# Reading a nanobody interface on a DUF7007 protein

The surface covered by this nanobody combined the edge of a small sheet, neighbouring helices and several loops, including a stretch rich in proline, histidine and glycine. It belonged to a DUF7007 domain-containing protein from Oscillospiraceae, and the sequence shown may be just one domain.

Target sequence: MNWNMILPPETSPWGSVQYCEKVASGIFSVSTASHGGIMVYSELSPLFLPTAWNCGFSFSGWRCFEEDCDAPIVIRELLDRGVLCAPHGMSRAEYEHTIDQSIQHHHPKYWNARVRHEVRVHAAIKRAEEKFR

Starting nanobody: QVQLVETGGGLVQAGGSLRLSCATSGFPIRNSDNGWYRQAPGKERELVASIQFFNLFYYADSVKGRFTISRDNAKNTISLEMNSLKPDDTAVYYCNIERRFGSDENNWGQGTQVTVSS

All structures were modelled, and computation rather than experiment decided whether a substitution strengthened binding, weakened it or left it alone. Residues are numbered sequentially along each chain, without an antibody numbering scheme. Each design was built on and compared with the baseline, the best design up to that point.

## CDR2 at the helix and CDR3 at the sheet

Y58F, in CDR2, was predicted to be neutral. The binder's Tyr58 lay against target Met90 and Glu94 and hydrogen-bonded to the latter. Phenylalanine kept the packing without the hydroxyl, suggesting that this hydrogen bond added little. The baseline stayed unchanged.

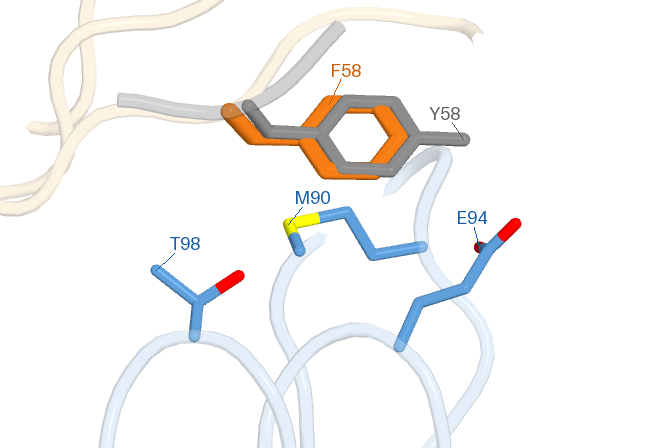
Y58F beside target Met90, Glu94 and Thr98, with the old side chain gray, the new one orange and target residues blue. Throughout, dashed lines are the polar contacts of just the one model drawn; a bond that most other predictions lack is treated as absent in the text.

With S50D, also in CDR2, predicted binding was much weaker. The binder's Ser50 had only grazed target Met90, and with aspartate the complex could not be modelled reliably. A charge beside that nonpolar side chain may have been costly to shield from water. Serine was retained.

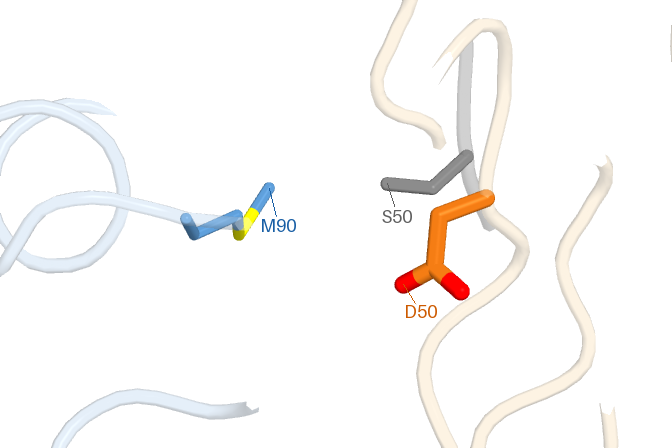
S50D next to target Met90.

G102E, in CDR3, was expected to help. The binder's glycine had made only faint contact with target Glu21 and Lys22. Glutamate packed against Lys22, while its backbone hydrogen-bonded to Glu21 and to the backbone of Lys22. Binder Arg99 lost its salt bridge to target Glu21, and binder Phe101 left target Ser29. Replacing a flexible glycine may have steadied the loop against the strand enough to outweigh those losses. This design became the baseline.

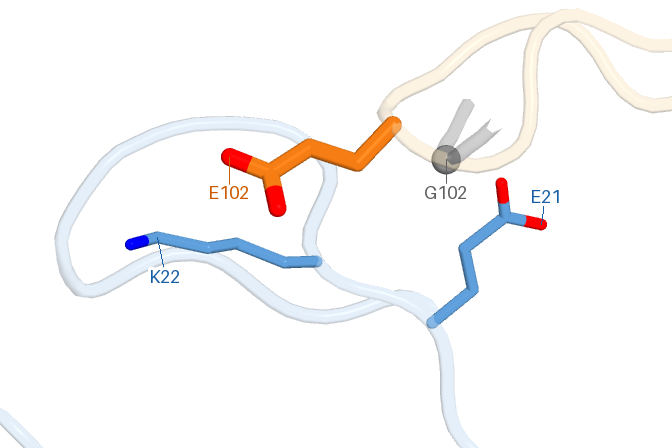
G102E alongside target Glu21 and Lys22.

## The CDR1 and CDR2 flanks and the CDR3 loop

The design combining N31R in CDR1 with L56W in CDR2 was expected to be a far weaker binder. Binder Asn31 had rested on target Tyr19 and hydrogen-bonded to Ser31; arginine instead touched Ser31 and formed a salt bridge with target Glu67. Binder Leu56 had lain on the target helix at Thr98, Ile99 and Ser102, whereas tryptophan left Ile99, reached His105 and hydrogen-bonded to Gln101. Binder Tyr37 and Phe53 also lost their packing on target His88 and Ile38, respectively. The added bulk may have shifted the nanobody, but this design alone could not assign blame. Neither substitution was kept.

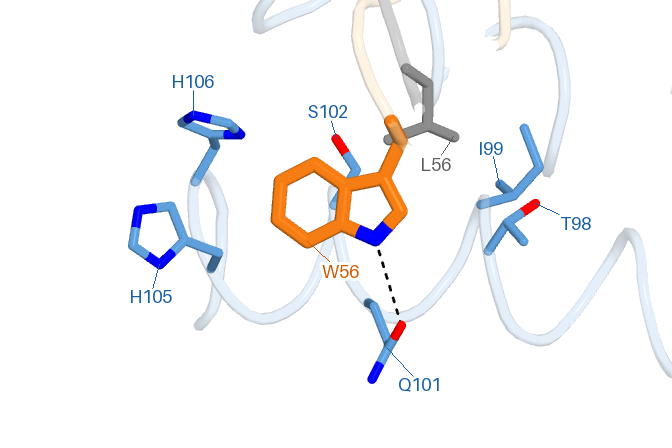
L56W near target Thr98, Ile99, Gln101, Ser102 and His105.

R100V, in CDR3, was predicted to be strongly deleterious. The binder's Arg100 stretched across target Pro87 and hydrogen-bonded to Tyr95 and the backbone of Cys85. Valine is short and has no side-chain donor, which probably explains why no dependable complex emerged. Arginine stayed.

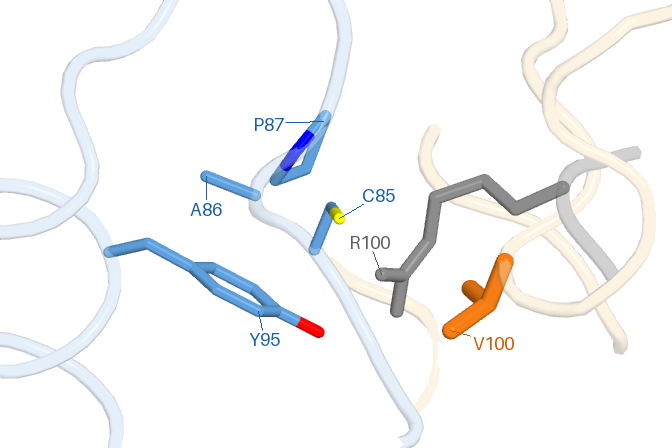
R100V among target Cys85, Ala86, Pro87 and Tyr95.

N31M left predicted binding about the same. Methionine gave up the hydrogen bond from binder Asn31 to target Ser31, but packed against target Tyr19, Ser29 and Ser31. The broader contact may have offset the lost polar one, and the baseline stood.

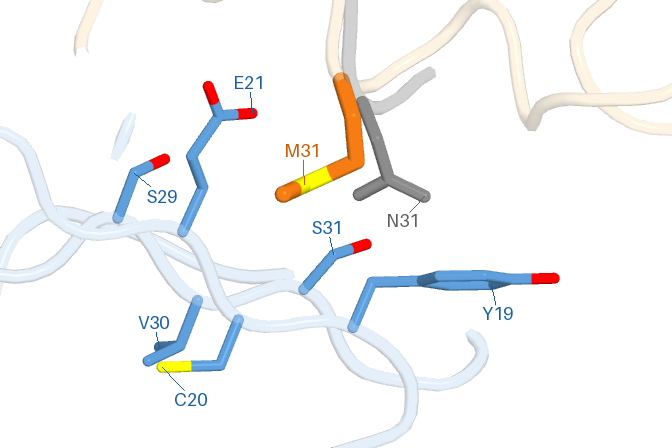
N31M over target Tyr19, Ser29 and Ser31.

S103G, in CDR3, was expected to hurt. The binder's Ser103 had hydrogen-bonded to target Glu21 through both its backbone and its side chain, whereas glycine held no lasting contact. Since even the backbone bond disappeared, greater loop flexibility was a plausible cause. Serine was kept.

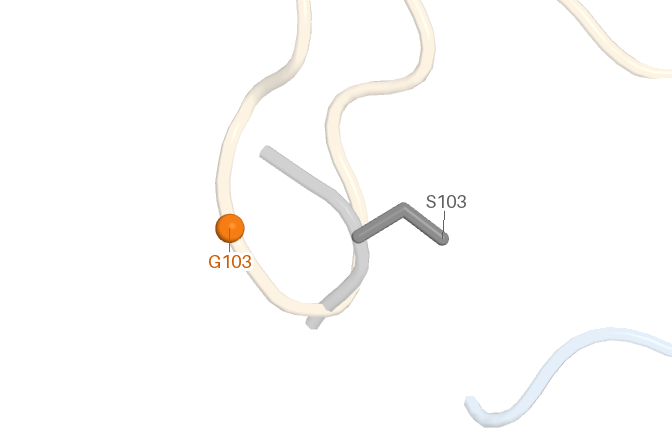
S103G, with the old binder laid onto the new pose and no target residue near enough to draw.

For R100G, predicted binding was far weaker. Glycine removed the whole binder side chain that had linked target Cys85, Pro87 and Tyr95, and the nanobody's placement became uncertain. As with valine, the loss of reach and hydrogen bonding was the likely reason, and the design was dropped.

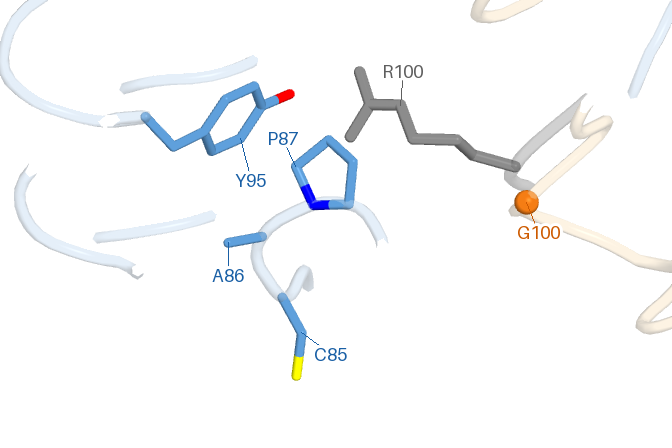
R100G near target Cys85, Pro87 and Tyr95.

Together, Y58K in CDR2 and F101K in CDR3 were expected to hurt badly. Binder Tyr58 had covered target Met90 and Glu94, and binder Phe101 had sat against target Glu21, Val23 and Leu84. The double lysine design yielded no trustworthy pose. Despite the nearby glutamates, charged chains were probably poor replacements for rings on partly nonpolar surfaces, though their separate effects were unknown. Both aromatics remained.

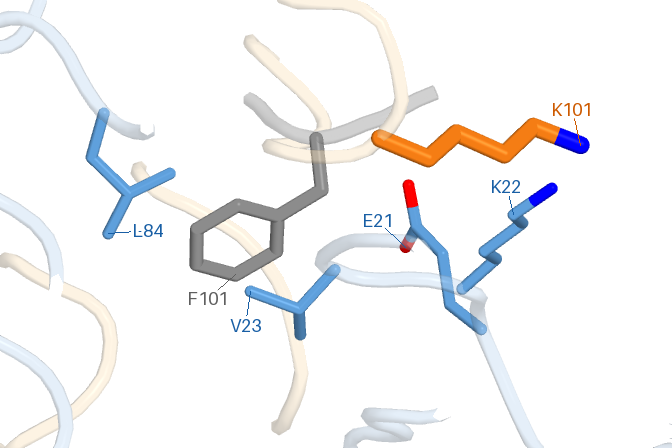
F101K beside target Glu21, Lys22, Val23 and Leu84.

N31R on its own was predicted to be neutral. Arginine lost the binder's contact with target Tyr19 but packed on target Ser31 and still hydrogen-bonded to it. The baseline did not change, yet the result suggested that the earlier N31R and L56W design had suffered from the tryptophan, alone or in combination.

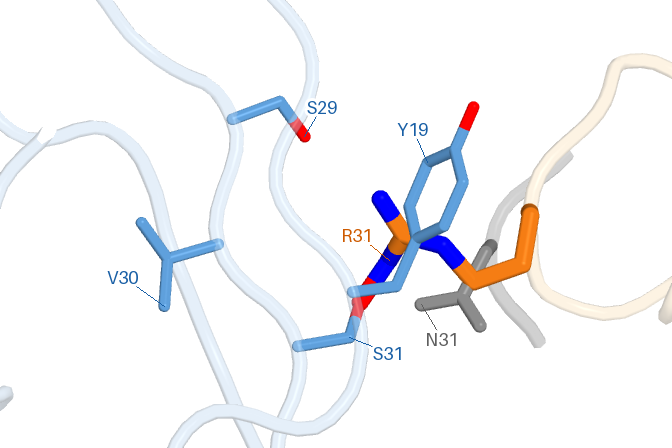
N31R near target Tyr19, Ser29 and Ser31.

Pairing L56T with S103A made little difference to predicted binding. Threonine touched only Thr98 on the target helix, giving up Ile99 and Ser102. Alanine lost the side-chain hydrogen bond to target Glu21 but, unlike glycine, preserved the backbone one. Elsewhere, binder Arg99 gained a hydrogen bond to target Tyr19, while binder Phe53 and Phe54 lost contact with target Ile38 and Ile99, respectively. The serine hydroxyl appeared dispensable, although opposing effects could have cancelled. The pair was not adopted.

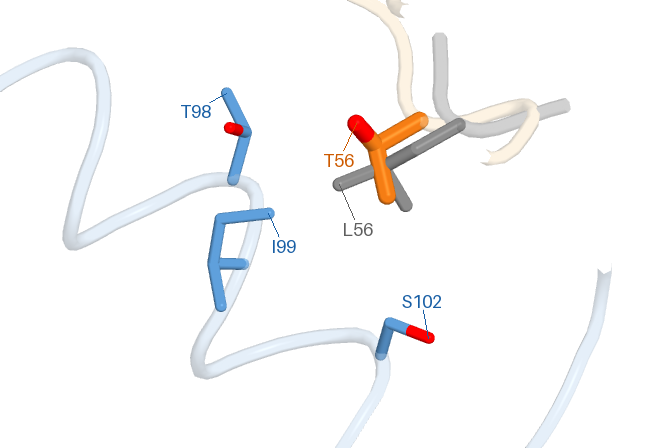
L56T facing target Thr98, Ile99 and Ser102.

## The hydrophobic face of CDR2 and the loop around target Pro87

The F53M design, altered in CDR2, was expected to be a stronger binder. The binder's Phe53 had packed on target Ile38, while methionine merely brushed target Ser29. Binder Phe54 also lost contact with target Ile99, and binder Asn55 lost its hydrogen bond to target Asp68. These contact changes did not explain the gain. The design became the baseline, carrying G102E with it.

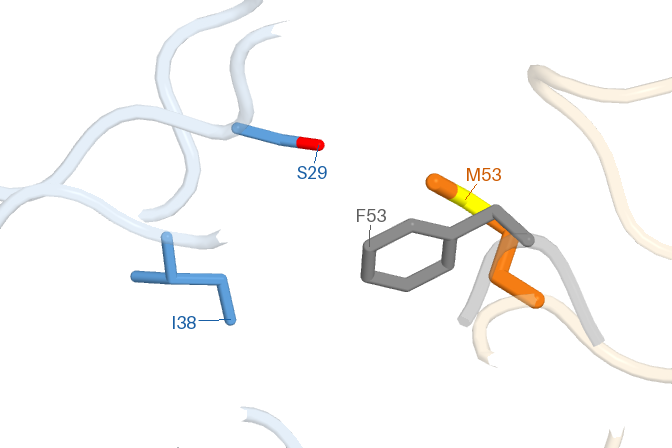
F53M near target Ser29 and Ile38.

N31W with L56M was predicted to be strongly deleterious. Tryptophan kept a hydrogen bond to target Ser31 and packed on it, but left target Tyr19. Methionine touched target Pro72, Thr98 and Ile99, where leucine in this baseline had touched only Ile99. Binder Phe101, meanwhile, lost contact with target Ile75. The contacts offered no clear reason for so large a decline, and neither substitution was tested alone. Both were discarded.

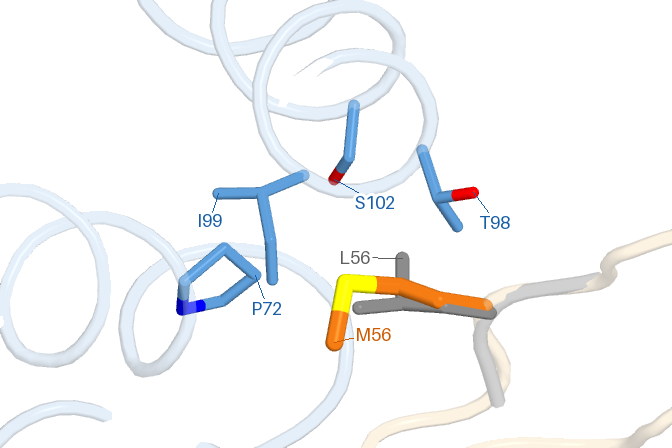
L56M among target Pro72, Thr98, Ile99 and Ser102.

When E98F and R100Y were combined in CDR3, predicted binding was much weaker. Binder Glu98 had packed on target Pro87 and His88, hydrogen-bonding to the histidine's backbone and side chain, while binder Arg100 engaged target Cys85, Pro87 and Tyr95. With the aromatics, no convincing binding mode was found. Rigid rings probably could not reproduce that polar network, although the effect could not be divided between them. The baseline held.

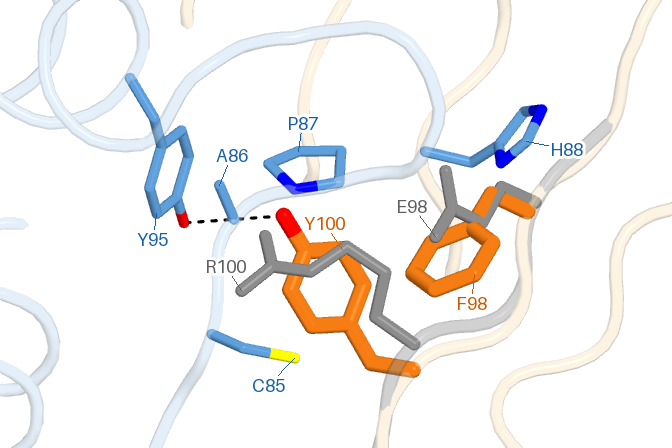
E98F and R100Y around target Cys85, Pro87, His88 and Tyr95.

Q52L and F54Y, made together in CDR2, were expected to help. Leucine packed on target Met90 and Tyr95 as glutamine had, offering a nonpolar side chain to largely nonpolar partners. Tyrosine preserved the phenylalanine's contacts with target Ile38, Glu67, Ala71, Pro72 and Ile75 and added a hydrogen bond to target Ser29. Either substitution, or both, could have supplied the gain. Both joined the baseline.

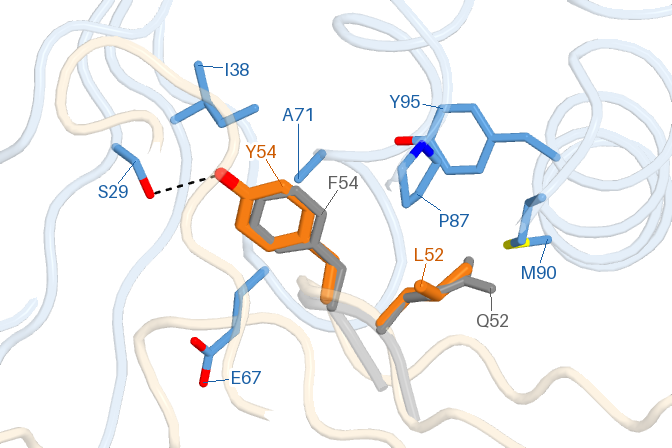
Q52L and F54Y among target Ser29, Ile38, Glu67, Ala71, Met90 and Tyr95.

F57Y, in CDR2, was predicted to be neutral. Both rings made only glancing contact with target Thr98, so the added hydroxyl apparently had no target partner. Phenylalanine stayed.

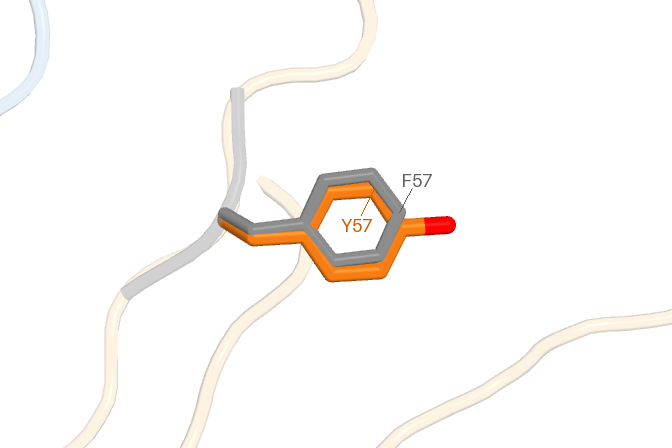
F57Y, with no target residue close enough to draw.

Y58F, repeated on the current baseline, again left predicted binding essentially unchanged. The binder's ring still lay on target Met90 and Glu94 without the hydrogen bond, supporting the view that packing mattered more than the hydroxyl. Tyrosine was retained.

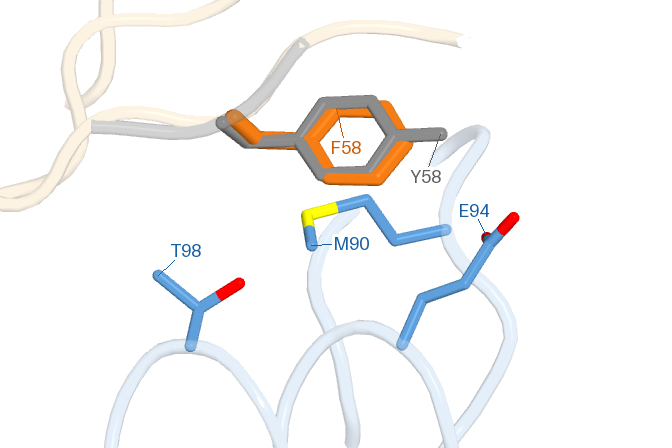
Y58F against target Met90, Glu94 and Thr98.

The R100Q design was expected to be a much weaker binder. Glutamine kept the contact with target Pro87 and the hydrogen bond to the backbone of Cys85, but lost the bond to Tyr95. Binder Leu47 also slipped off target Gly89. A polar side chain alone therefore seemed insufficient, and arginine's length or charge probably mattered. The substitution was rejected.

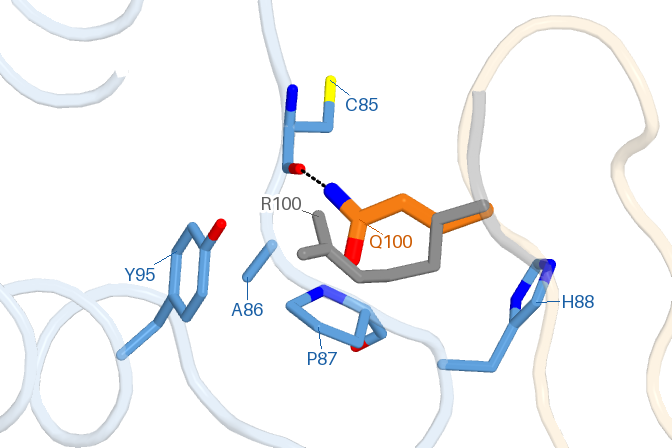
R100Q beside target Cys85, Pro87, His88 and Tyr95.

## The whole interface

The best design carried Q52L, F53M, F54Y and G102E. Its predicted binding was far stronger than that of the starting nanobody, and its interface was modelled with confidence.

Final nanobody: QVQLVETGGGLVQAGGSLRLSCATSGFPIRNSDNGWYRQAPGKERELVASILMYNLFYYADSVKGRFTISRDNAKNTISLEMNSLKPDDTAVYYCNIERRFESDENNWGQGTQVTVSS

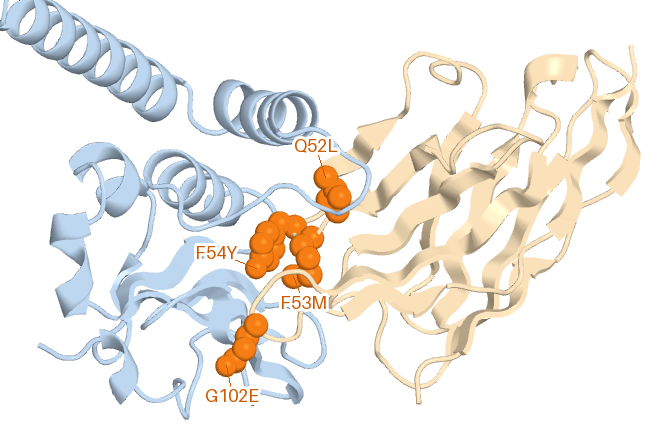
The final complex, with the target pale blue, the binder pale orange and side chains that differ from the start as orange spheres.

The predictions most clearly favored arginine at binder position 100, spanning target Cys85, Pro87 and Tyr95; valine, glycine and glutamine were all expected to hurt badly. Binder Glu98 and framework residues Tyr37, Leu47 and Trp108 covered the adjoining target loop from Pro87 to Met90, though none was varied alone. At the sheet, the models favored binder Phe101 against target Val23 and Leu84, followed by Glu102 and a small non-glycine residue at 103, with backbone hydrogen bonds to target Glu21 and Lys22.

In the binder's CDR2, the predictions favored Met53, the pairing of Leu52 with Tyr54, and either aromatic ring tested at 58. Position 31 tolerated methionine or arginine, and position 57 tolerated tyrosine. They argued against aspartate at 50, glycine at 103 and probably tryptophan at 56. They also disfavored, as pairs, lysines at 58 and 101, aromatics at 98 and 100, and Trp31 with Met56.